Substitutions in a nanobody directed at an actinomycete antibiotic biosynthesis monooxygenase

Target monooxygenase sequence: MHDGSVAIIITQRLNGHDLTGYERMNRRMVELVERQPGYLGRTSGVRADGSELVVIYFADEESLLAWKNLPEHLVAQRLGQERWYAEYEVRIAHVARSYAFTSPDGERSSRKEGSHG

Starting nanobody (binder) sequence: QVQLVESGGGVVQPGRSLRLSCAASGSTSSIFKMGWYRQAPGKQRELVASIITGTGSTNYADSVKGRFTISRDNSKNTMYLQMNSLKPEDTAVYYCYALAEERYGNSGPIITVYWGQGTQVTVSS

Folding the sequences together gives this model.
């Protein structure tokens, strides 16, 4: 659960230039963000129009700011603007509450916990 | 892992047509965009055409608009580039590419780029 965490929400579209350079830098940035203090997780997907939606969770705004200001990340942000992105948009959001559901799969007995596969 | 294999290159006279094919194999379900680049001798590789698999939306370089048409078949595993009214300046190695969503590290998916080995197109005077 990520109650009280901060989410950075990114929508972005590649311009098609230097795709090999983009892939290399993006892999490096994923490696770096996974090691950042306060990193909680990342999810992403490509939308029907080919743009990418990325969400990264941090424990707090301090952790997010440290990531944003990491020197290697600042270089990547600049190169993205100069070489790789046609457009992008960033929103910062606070996670007020989280809810989750996992289907109990089939009509299992209420007396028993766990999966019957 | 996605493998891309181009075919259909060759030598043709100006004004003629060629059709390139790019067959994708392996883990193809994650591909969301495919297209063609070309590289003429002494020049940088340039985008020629692309297609988004979900919507079928296409994009073309200005130099080929109206002459080239990118398409995919029903299986979505083979992409084509119909090249009409060929000119000597279209002479290049043509590379198929694909963009895919693939997991990297412990995070969610990232965009991965796959390239074919290229097929030569020569428009001889």
């Amino acid at each position: 659960m990520h109650d009280g965490s901060v989410a950075i929400i990114i929508t972005q579209r590649l311009n098609g230039h230097d795709l090999t350079g983009y892939e290399r830098m993006n892999r490096r940035m994923v490696e770096l963000v996974e090691r950042q203090p306060g990193y909680l997780g990342r999810t992403s997907g490509v939308r029907a129009d080919g743009s990418e939606l990325v969400v990264i969770y941090f424990a707090d705004e301090e952790s997010l700011l440290a990531w944003k200001n990491l020197p290697e990340h600042l270089v990547a942000q600049r190169l993205g603007q100069e070489r790789w992105y046609a457009e992008y948009e960033v929103r910062i959001a606070h996670v007020a509450r989280s809810y989750a559901f996992t289907s109990p799969d089939g009509e299992r007995s209420s007396r028993k916990e766990g999966s019957h596969g | 892992q996605v493998q891309l294999v181009e075919s259909g290159g060759g030598v043709v006279q100006p004004g003629r047509s060629l059709r390139l094919s790019c067959a994708a194999s392996g883990s193809t379900s994650s591909i969301f965009k495919m297209g063609w680049y070309r590289q003429a001798p002494g020049k940088q590789r340039e985008l020629v055409a692309s297609i988004i698999t979900g919507t079928g939306s296409t994009n073309y370089a200005d130099s080929v608009k109206g002459r080239f048409t990118i398409s995919r078949d029903n299986s979505k595993n083979t992409m084509y580039l119909q090249m009409n009214s060929l000119k000597p300046e279209d002479t290049a190695v043509y590379y198929c590419y694909a963009l895919a969503e693939e997991r990297y590290g412990n995070s969610g998916p990232i965009i991965t780029v796959y390239w074919g080995q290229g097929t030569q197109v020569t428009v001889s005077s």

The site combined a helical face of the target, from Leu19 to Glu34, with strand residues Arg42, Ser44, Gly45, Val46 and Glu52 and the adjoining loops. The binder's CDR3 spanned helix and strands, CDR1 and CDR2 lay against the target's Val46 to Gly50 stretch, and framework residues met Gly16, Leu19 and Thr20. Numbering ran sequentially along each chain, without an antibody scheme.

All structures and binding effects described here came from computation rather than experiment. Each step made substitutions in the binder and was compared with the baseline, the best design up to that point.

Step 1. For binding to the target, E101L was predicted to be beneficial. In CDR3, Leu101 rested on the target's Gly45 and Val46 as the glutamate had, but gave up a hydrogen bond to the Val46 backbone. A nonpolar side chain presumably suited this patch better than a charge. E101L entered the baseline.

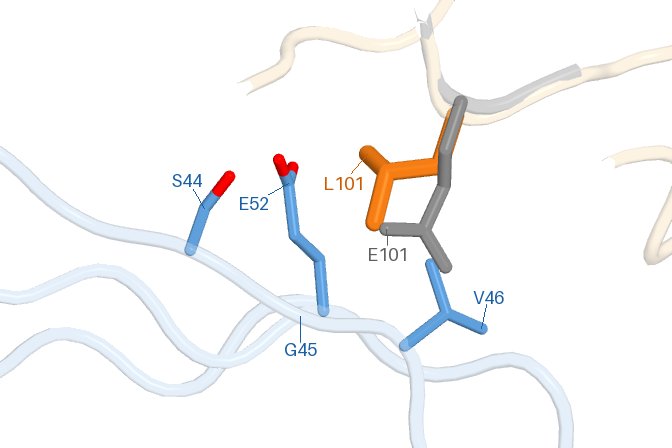
E101L beside target Ser44, Gly45, Val46 and Glu52, with the old side chain gray, the new one orange and target residues blue. These views use one predicted model apiece and draw its polar contacts as dashes; some don't hold up in repeat predictions, and the text doesn't count them.

Step 2. The L101R/I111L variant was modelled to engage the target far less strongly than the baseline did. Arg101 bonded to the target's Ser44 and formed a salt bridge with Glu52, but brought positive charge close to Arg42. Also in CDR3, residue 111 shifted from target Glu52 to Tyr22. Either repulsion or altered packing could have outweighed the new bonds, and neither substitution was kept.

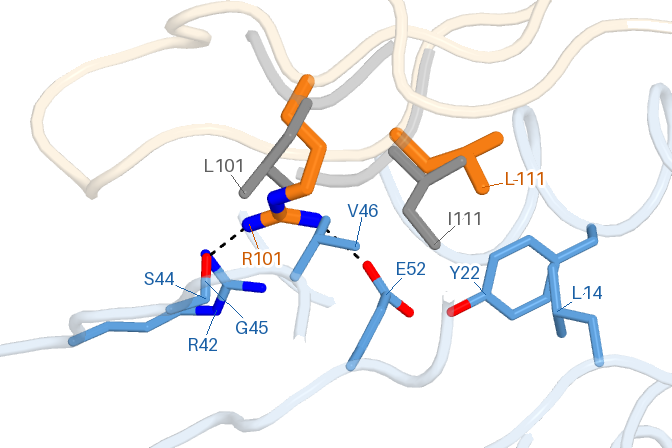
L101R and I111L among target Tyr22, Arg42, Ser44, Val46 and Glu52.

Step 3. For the I52T/S107A variant, predicted binding improved. In CDR2, Thr52 only grazed target Asp49 and Gly50, where isoleucine had packed, while the binder's Thr55 gained a backbone hydrogen bond with Ala48. In CDR3, Ala107 gave up the serine's side-chain bonds to target Glu34 and Tyr39 but touched Val30 and bonded through its backbone to Glu34 and Arg42. Smaller side chains may have let the backbones settle closer. Both substitutions were carried forward.

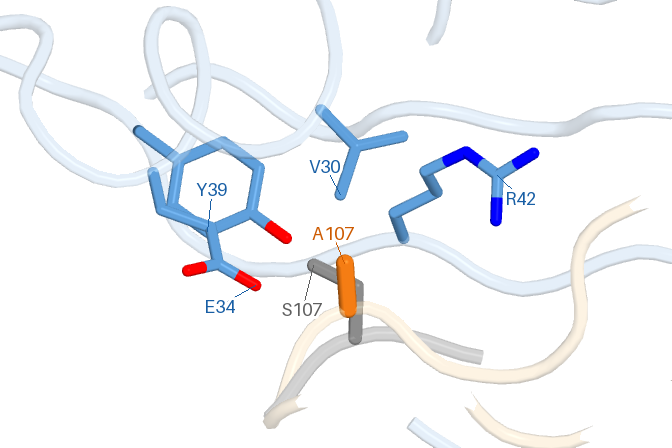
S107A near target Val30, Glu34, Tyr39 and Arg42.

Step 4. G54D with Y104E was predicted to be harmful to binding. In CDR3, Tyr104 had covered target Arg27 and Val30 and hydrogen-bonded to Glu31, whereas glutamate offered only a salt bridge to Arg27. In CDR2, Asp54 pressed against target Ala48, and the binder's Thr55 lost its backbone bond there. Either loss could have been responsible, and the baseline stood.

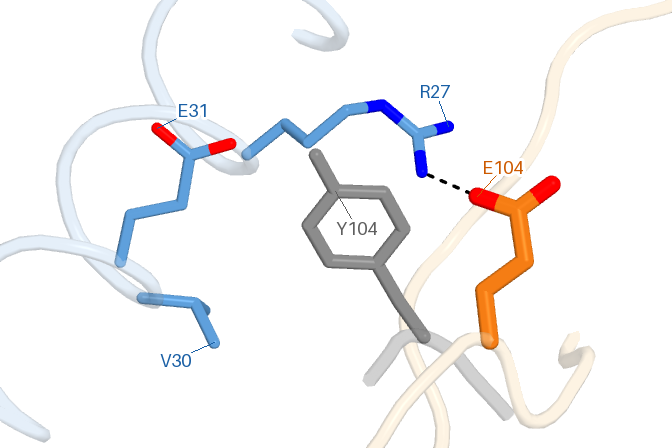
Y104E facing target Arg27, Val30 and Glu31.

Step 5. The Y97L/T112W variant was expected to engage the target much less strongly than the baseline did, and could not be placed on it reliably. Tyr97 had lain against target Leu19, while Thr112 had only skirted Glu23 and Arg27. Losing the aromatic ring or adding a bulky one might have disturbed CDR3, but no contacts were available to decide. The pair was discarded.

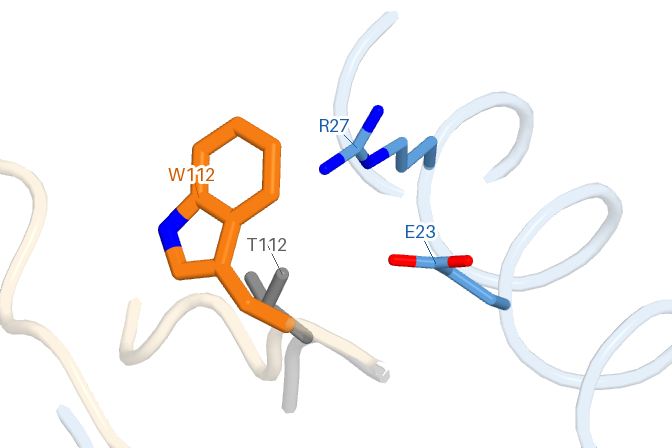
T112W near target Glu23 and Arg27, with the variant laid onto the earlier design's pose.

Step 6. For the K33T/T53I/P109R variant, computed binding improved. In CDR3, Arg109 kept the proline's backbone bonds to target Arg42 and Ser44 and added a hydrogen bond to the Ser44 backbone. Lys33 in CDR1 had brushed target Leu14, but neither Thr33 nor Ile53 in CDR2 made a lasting contact. The binder's Thr55 newly touched Asp49. The gain could not be assigned to one substitution, and all three joined the baseline.

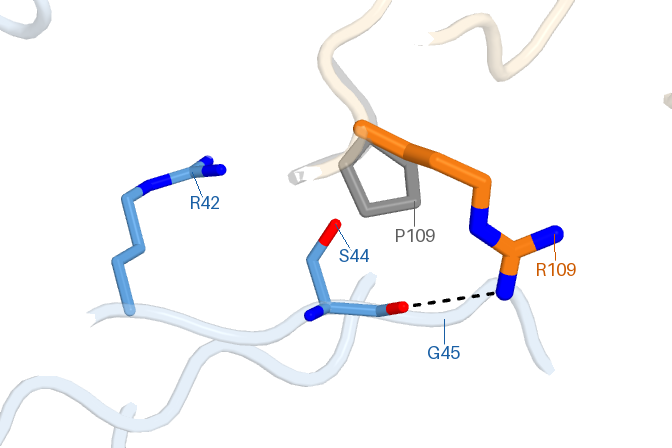
P109R alongside target Arg42, Ser44 and Gly45.

Step 7. For binding to the target, T28V was predicted to be essentially inconsequential. Neither threonine nor valine at this CDR1 position contacted the target consistently, so the hydroxyl probably mattered little. The baseline kept Thr28.

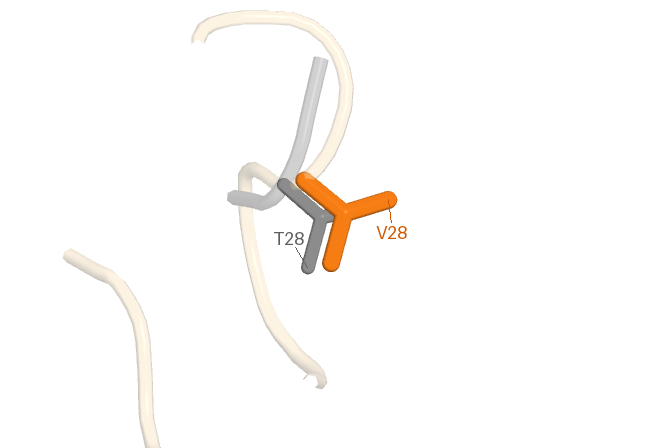
T28V, with no target residue close enough to be drawn.

Step 8. The V113I variant was modelled to engage the target about as strongly as the baseline did. Like valine, isoleucine at this CDR3 position sat against target Leu19 and Glu23 and bonded to Glu23 through its backbone. The extra carbon apparently found nothing further to bury, and Val113 stayed.

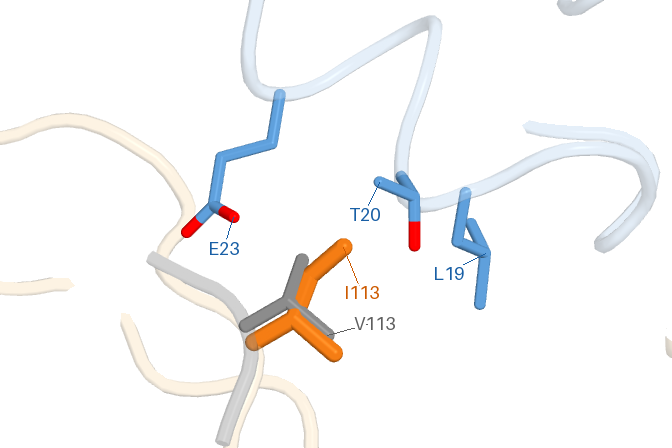
V113I beside target Leu19, Thr20 and Glu23.

Step 9. For the F32Y/A107K/I111Y variant, predicted binding deteriorated sharply. Tyr32 in CDR1 preserved the contacts with target Val46 and Gly50. Tyr111 spread across target Leu14, Tyr22, Asn26 and Glu52, adding hydrogen bonds, but Lys107 lost the alanine's hold on Val30, Glu34 and Arg42. The binder's Leu99 also left Leu19, and Arg109 lost its backbone bond to Ser44. The larger residues may have displaced CDR3, and none was retained.

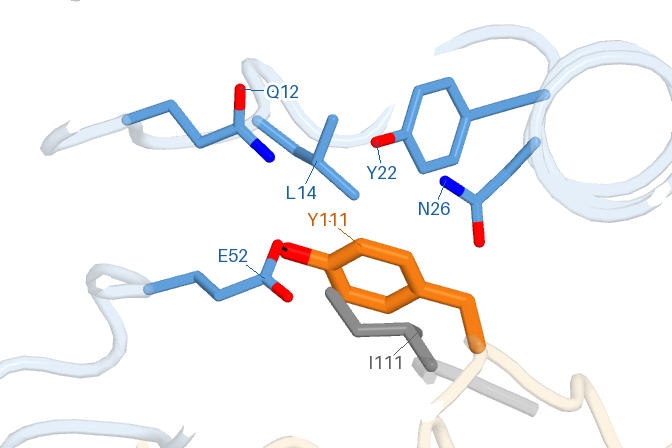
I111Y among target Gln12, Leu14, Tyr22, Asn26 and Glu52.

Step 10. L99P was predicted to be very harmful to binding and yielded no dependable model of the complex. Leu99 in CDR3 had made a hydrophobic contact with target Leu19. Proline shortens the side chain, removes a backbone hydrogen-bond donor and restricts the chain, so it may have spoiled both that contact and the loop's shape. Leu99 remained.

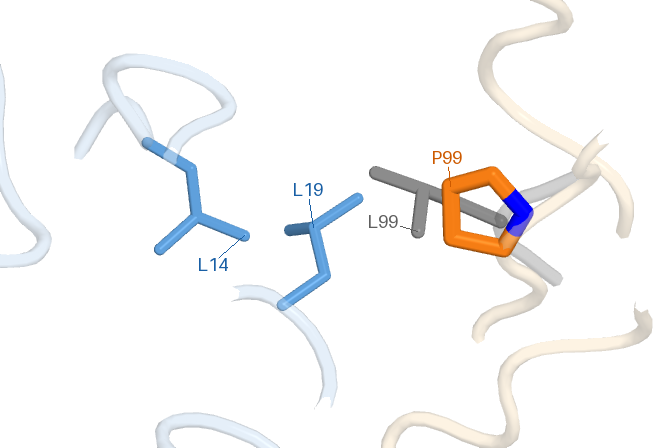
L99P near target Leu14 and Leu19, with the variant laid onto the earlier design's pose.

Step 11. The A107R/R109G variant was expected to engage the target roughly as strongly as the baseline did. Arg107 still touched target Val30 and formed a salt bridge with Glu34, though it lost the backbone bond to that residue. Gly109 retained the backbone bonds to target Arg42 and Ser44, suggesting that the main chain mattered most here, although opposing effects could have cancelled. The baseline was unchanged.

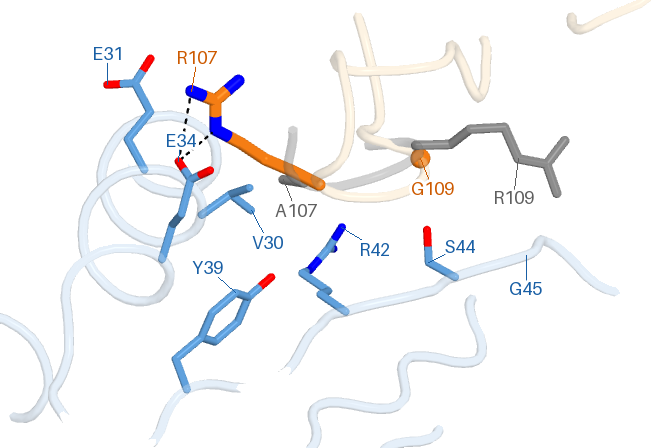
A107R and R109G near target Val30, Glu34, Arg42 and Ser44.

Step 12. For the A107I/I110E variant, modelled binding deteriorated. Ile107 lay against target Val30, Glu31 and Glu34 but lacked the alanine's backbone bonds. Glu110, also in CDR3, traded packing on target Arg27 for a hydrogen bond to Asn26 and a salt bridge with Arg42, while approaching the like-charged Glu52. As in step 2, a new salt bridge came with a possible repulsion. Neither substitution was adopted.

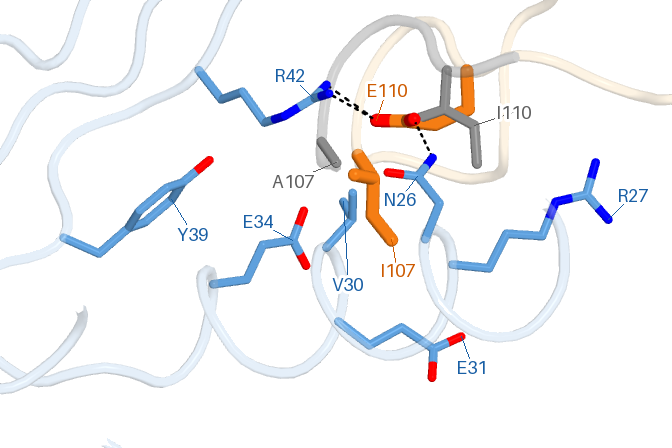
A107I and I110E among target Asn26, Arg27, Val30, Glu34 and Arg42.

Step 13. F32M with Y97D was predicted to be severely harmful to binding, and the variant's position on the target was uncertain. The pair removed the rings that had covered target Val46 and Gly50 on one side and Leu19 on the other. Aspartate seemed a poor partner for leucine, but its effect was not isolated. Both aromatic residues were kept.

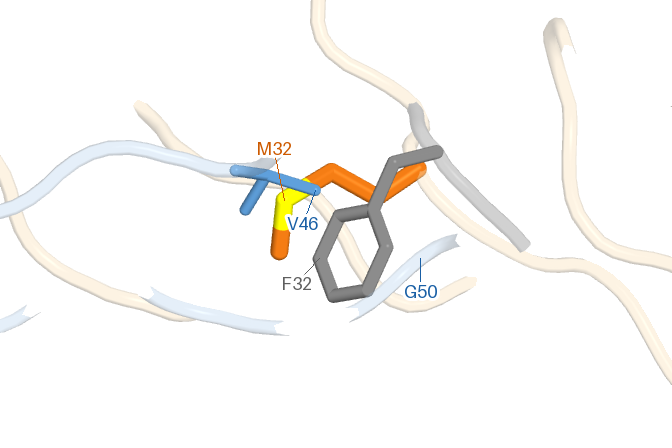
F32M near target Val46 and Gly50, with the variant laid onto the earlier design's pose.

Step 14. The R109K/V113I variant was computed to engage the target about as strongly as the baseline did. Lys109 lost the arginine's side-chain bond to target Ser44 but kept the backbone bonds, and Ile113 behaved as in step 8. Since V113I alone had changed little, that side-chain bond appeared dispensable. The baseline stood.

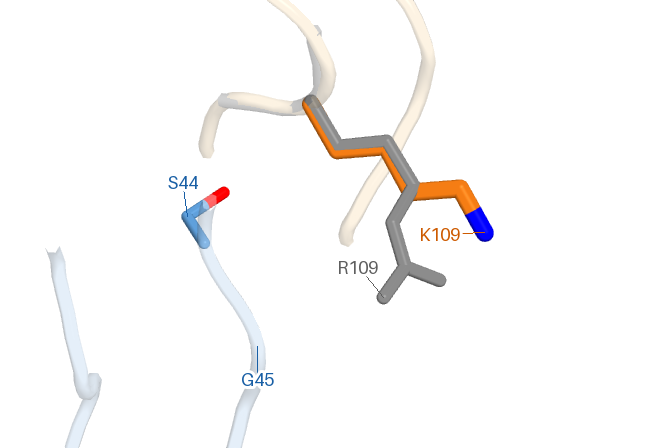
R109K beside target Ser44 and Gly45.

Step 15. For the T28V/T55G/Y104K variant, predicted binding deteriorated. Lys104 lost the tyrosine's contacts with the target helix and placed positive charge near Arg27. Gly55 kept its backbone bond to target Ala48 but no longer packed against Ala48 or Asp49. Val28 again made no stable contact and had been neutral alone, which implicated one or both of the others. None was carried forward.

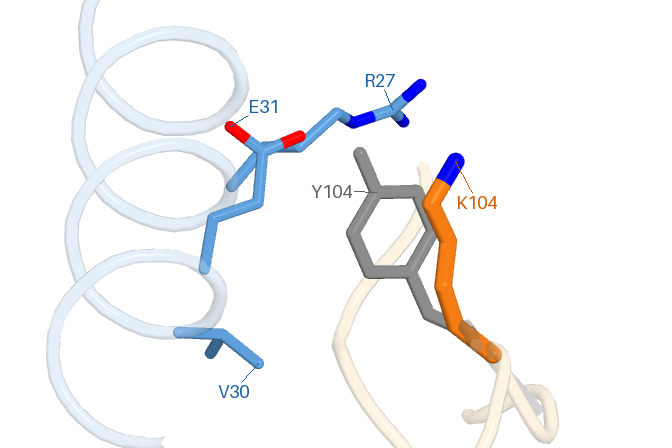
Y104K facing target Arg27, Val30 and Glu31.

Step 16. For binding to the target, F32T was predicted to be harmful. Threonine still touched target Val46 but no longer reached Gly50. Because glycine leaves the backbone exposed, a broad ring probably covered this surface better than a short polar side chain could. Phe32 was retained.

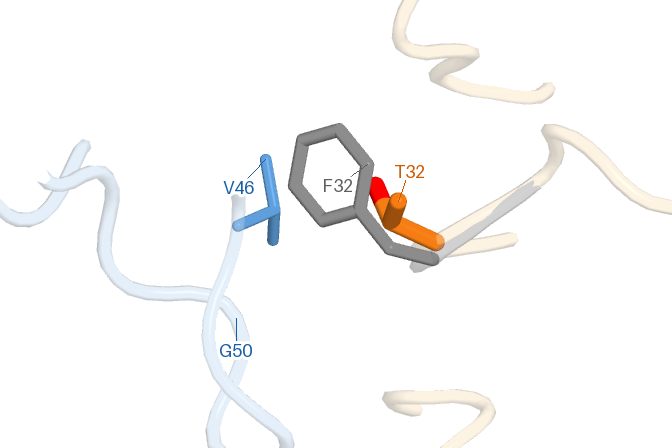
F32T beside target Val46 and Gly50.

Step 17. The F32L/G108S/T112Y variant was modelled to engage the target far less strongly than the baseline did. Leu32 also missed target Gly50. In CDR3, Ser108 gained a hydrogen bond to target Glu34, while Tyr112, like threonine, scarcely met Glu23 and Arg27. Elsewhere, the binder's Tyr37 lost its bond to the Leu19 backbone and Thr55 lost its hold on Ala48, suggesting a wider shift with no single identifiable cause. The variant was set aside.

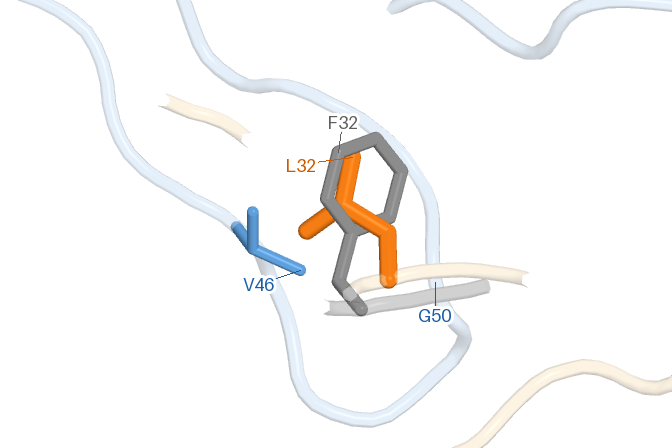
F32L beside target Val46 and Gly50.

The best design was therefore that of step 6, carrying K33T, I52T, T53I, E101L, S107A and P109R. Its interface was modelled with confidence, and its predicted binding far exceeded that of the starting nanobody.

Final nanobody sequence: QVQLVESGGGVVQPGRSLRLSCAASGSTSSIFTMGWYRQAPGKQRELVASITIGTGSTNYADSVKGRFTISRDNSKNTMYLQMNSLKPEDTAVYYCYALALERYGNAGRIITVYWGQGTQVTVSS

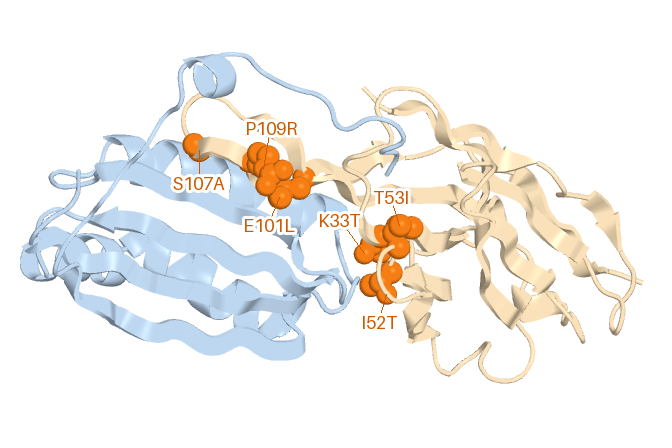
The whole final complex, with the target pale blue, the binder pale orange and side chains that differ from the start as orange spheres.

The predictions favored hydrophobic and aromatic cover of this target's exposed surfaces. The binder's Tyr37, Tyr97, Leu99 and valine or isoleucine at 113 gathered around target Leu19. Phe32 spanned target Val46 and Gly50, Leu101 covered Gly45 and Val46, and Ile111 met Glu52, while Tyr104 and Ile110 lay across Arg27 and Val30. Backbone hydrogen bonds completed the interface, running from binder Thr55 to Ala48, from Ala107 to Glu34 and Arg42, and from residue 109, whose side chain appeared flexible in identity, to Arg42 and Ser44.

The predictions argued most directly against proline at binder position 99, threonine at 32 and glutamate at 101. Less certainly, because the substitutions came in groups, they disfavored losing the rings at 97 and 104, adding bulk at 111 or 112, and placing charges near the target's Arg42 and Glu52, where attraction to one came with proximity to the other. They favored preserving close packing and backbone bonds over adding salt bridges.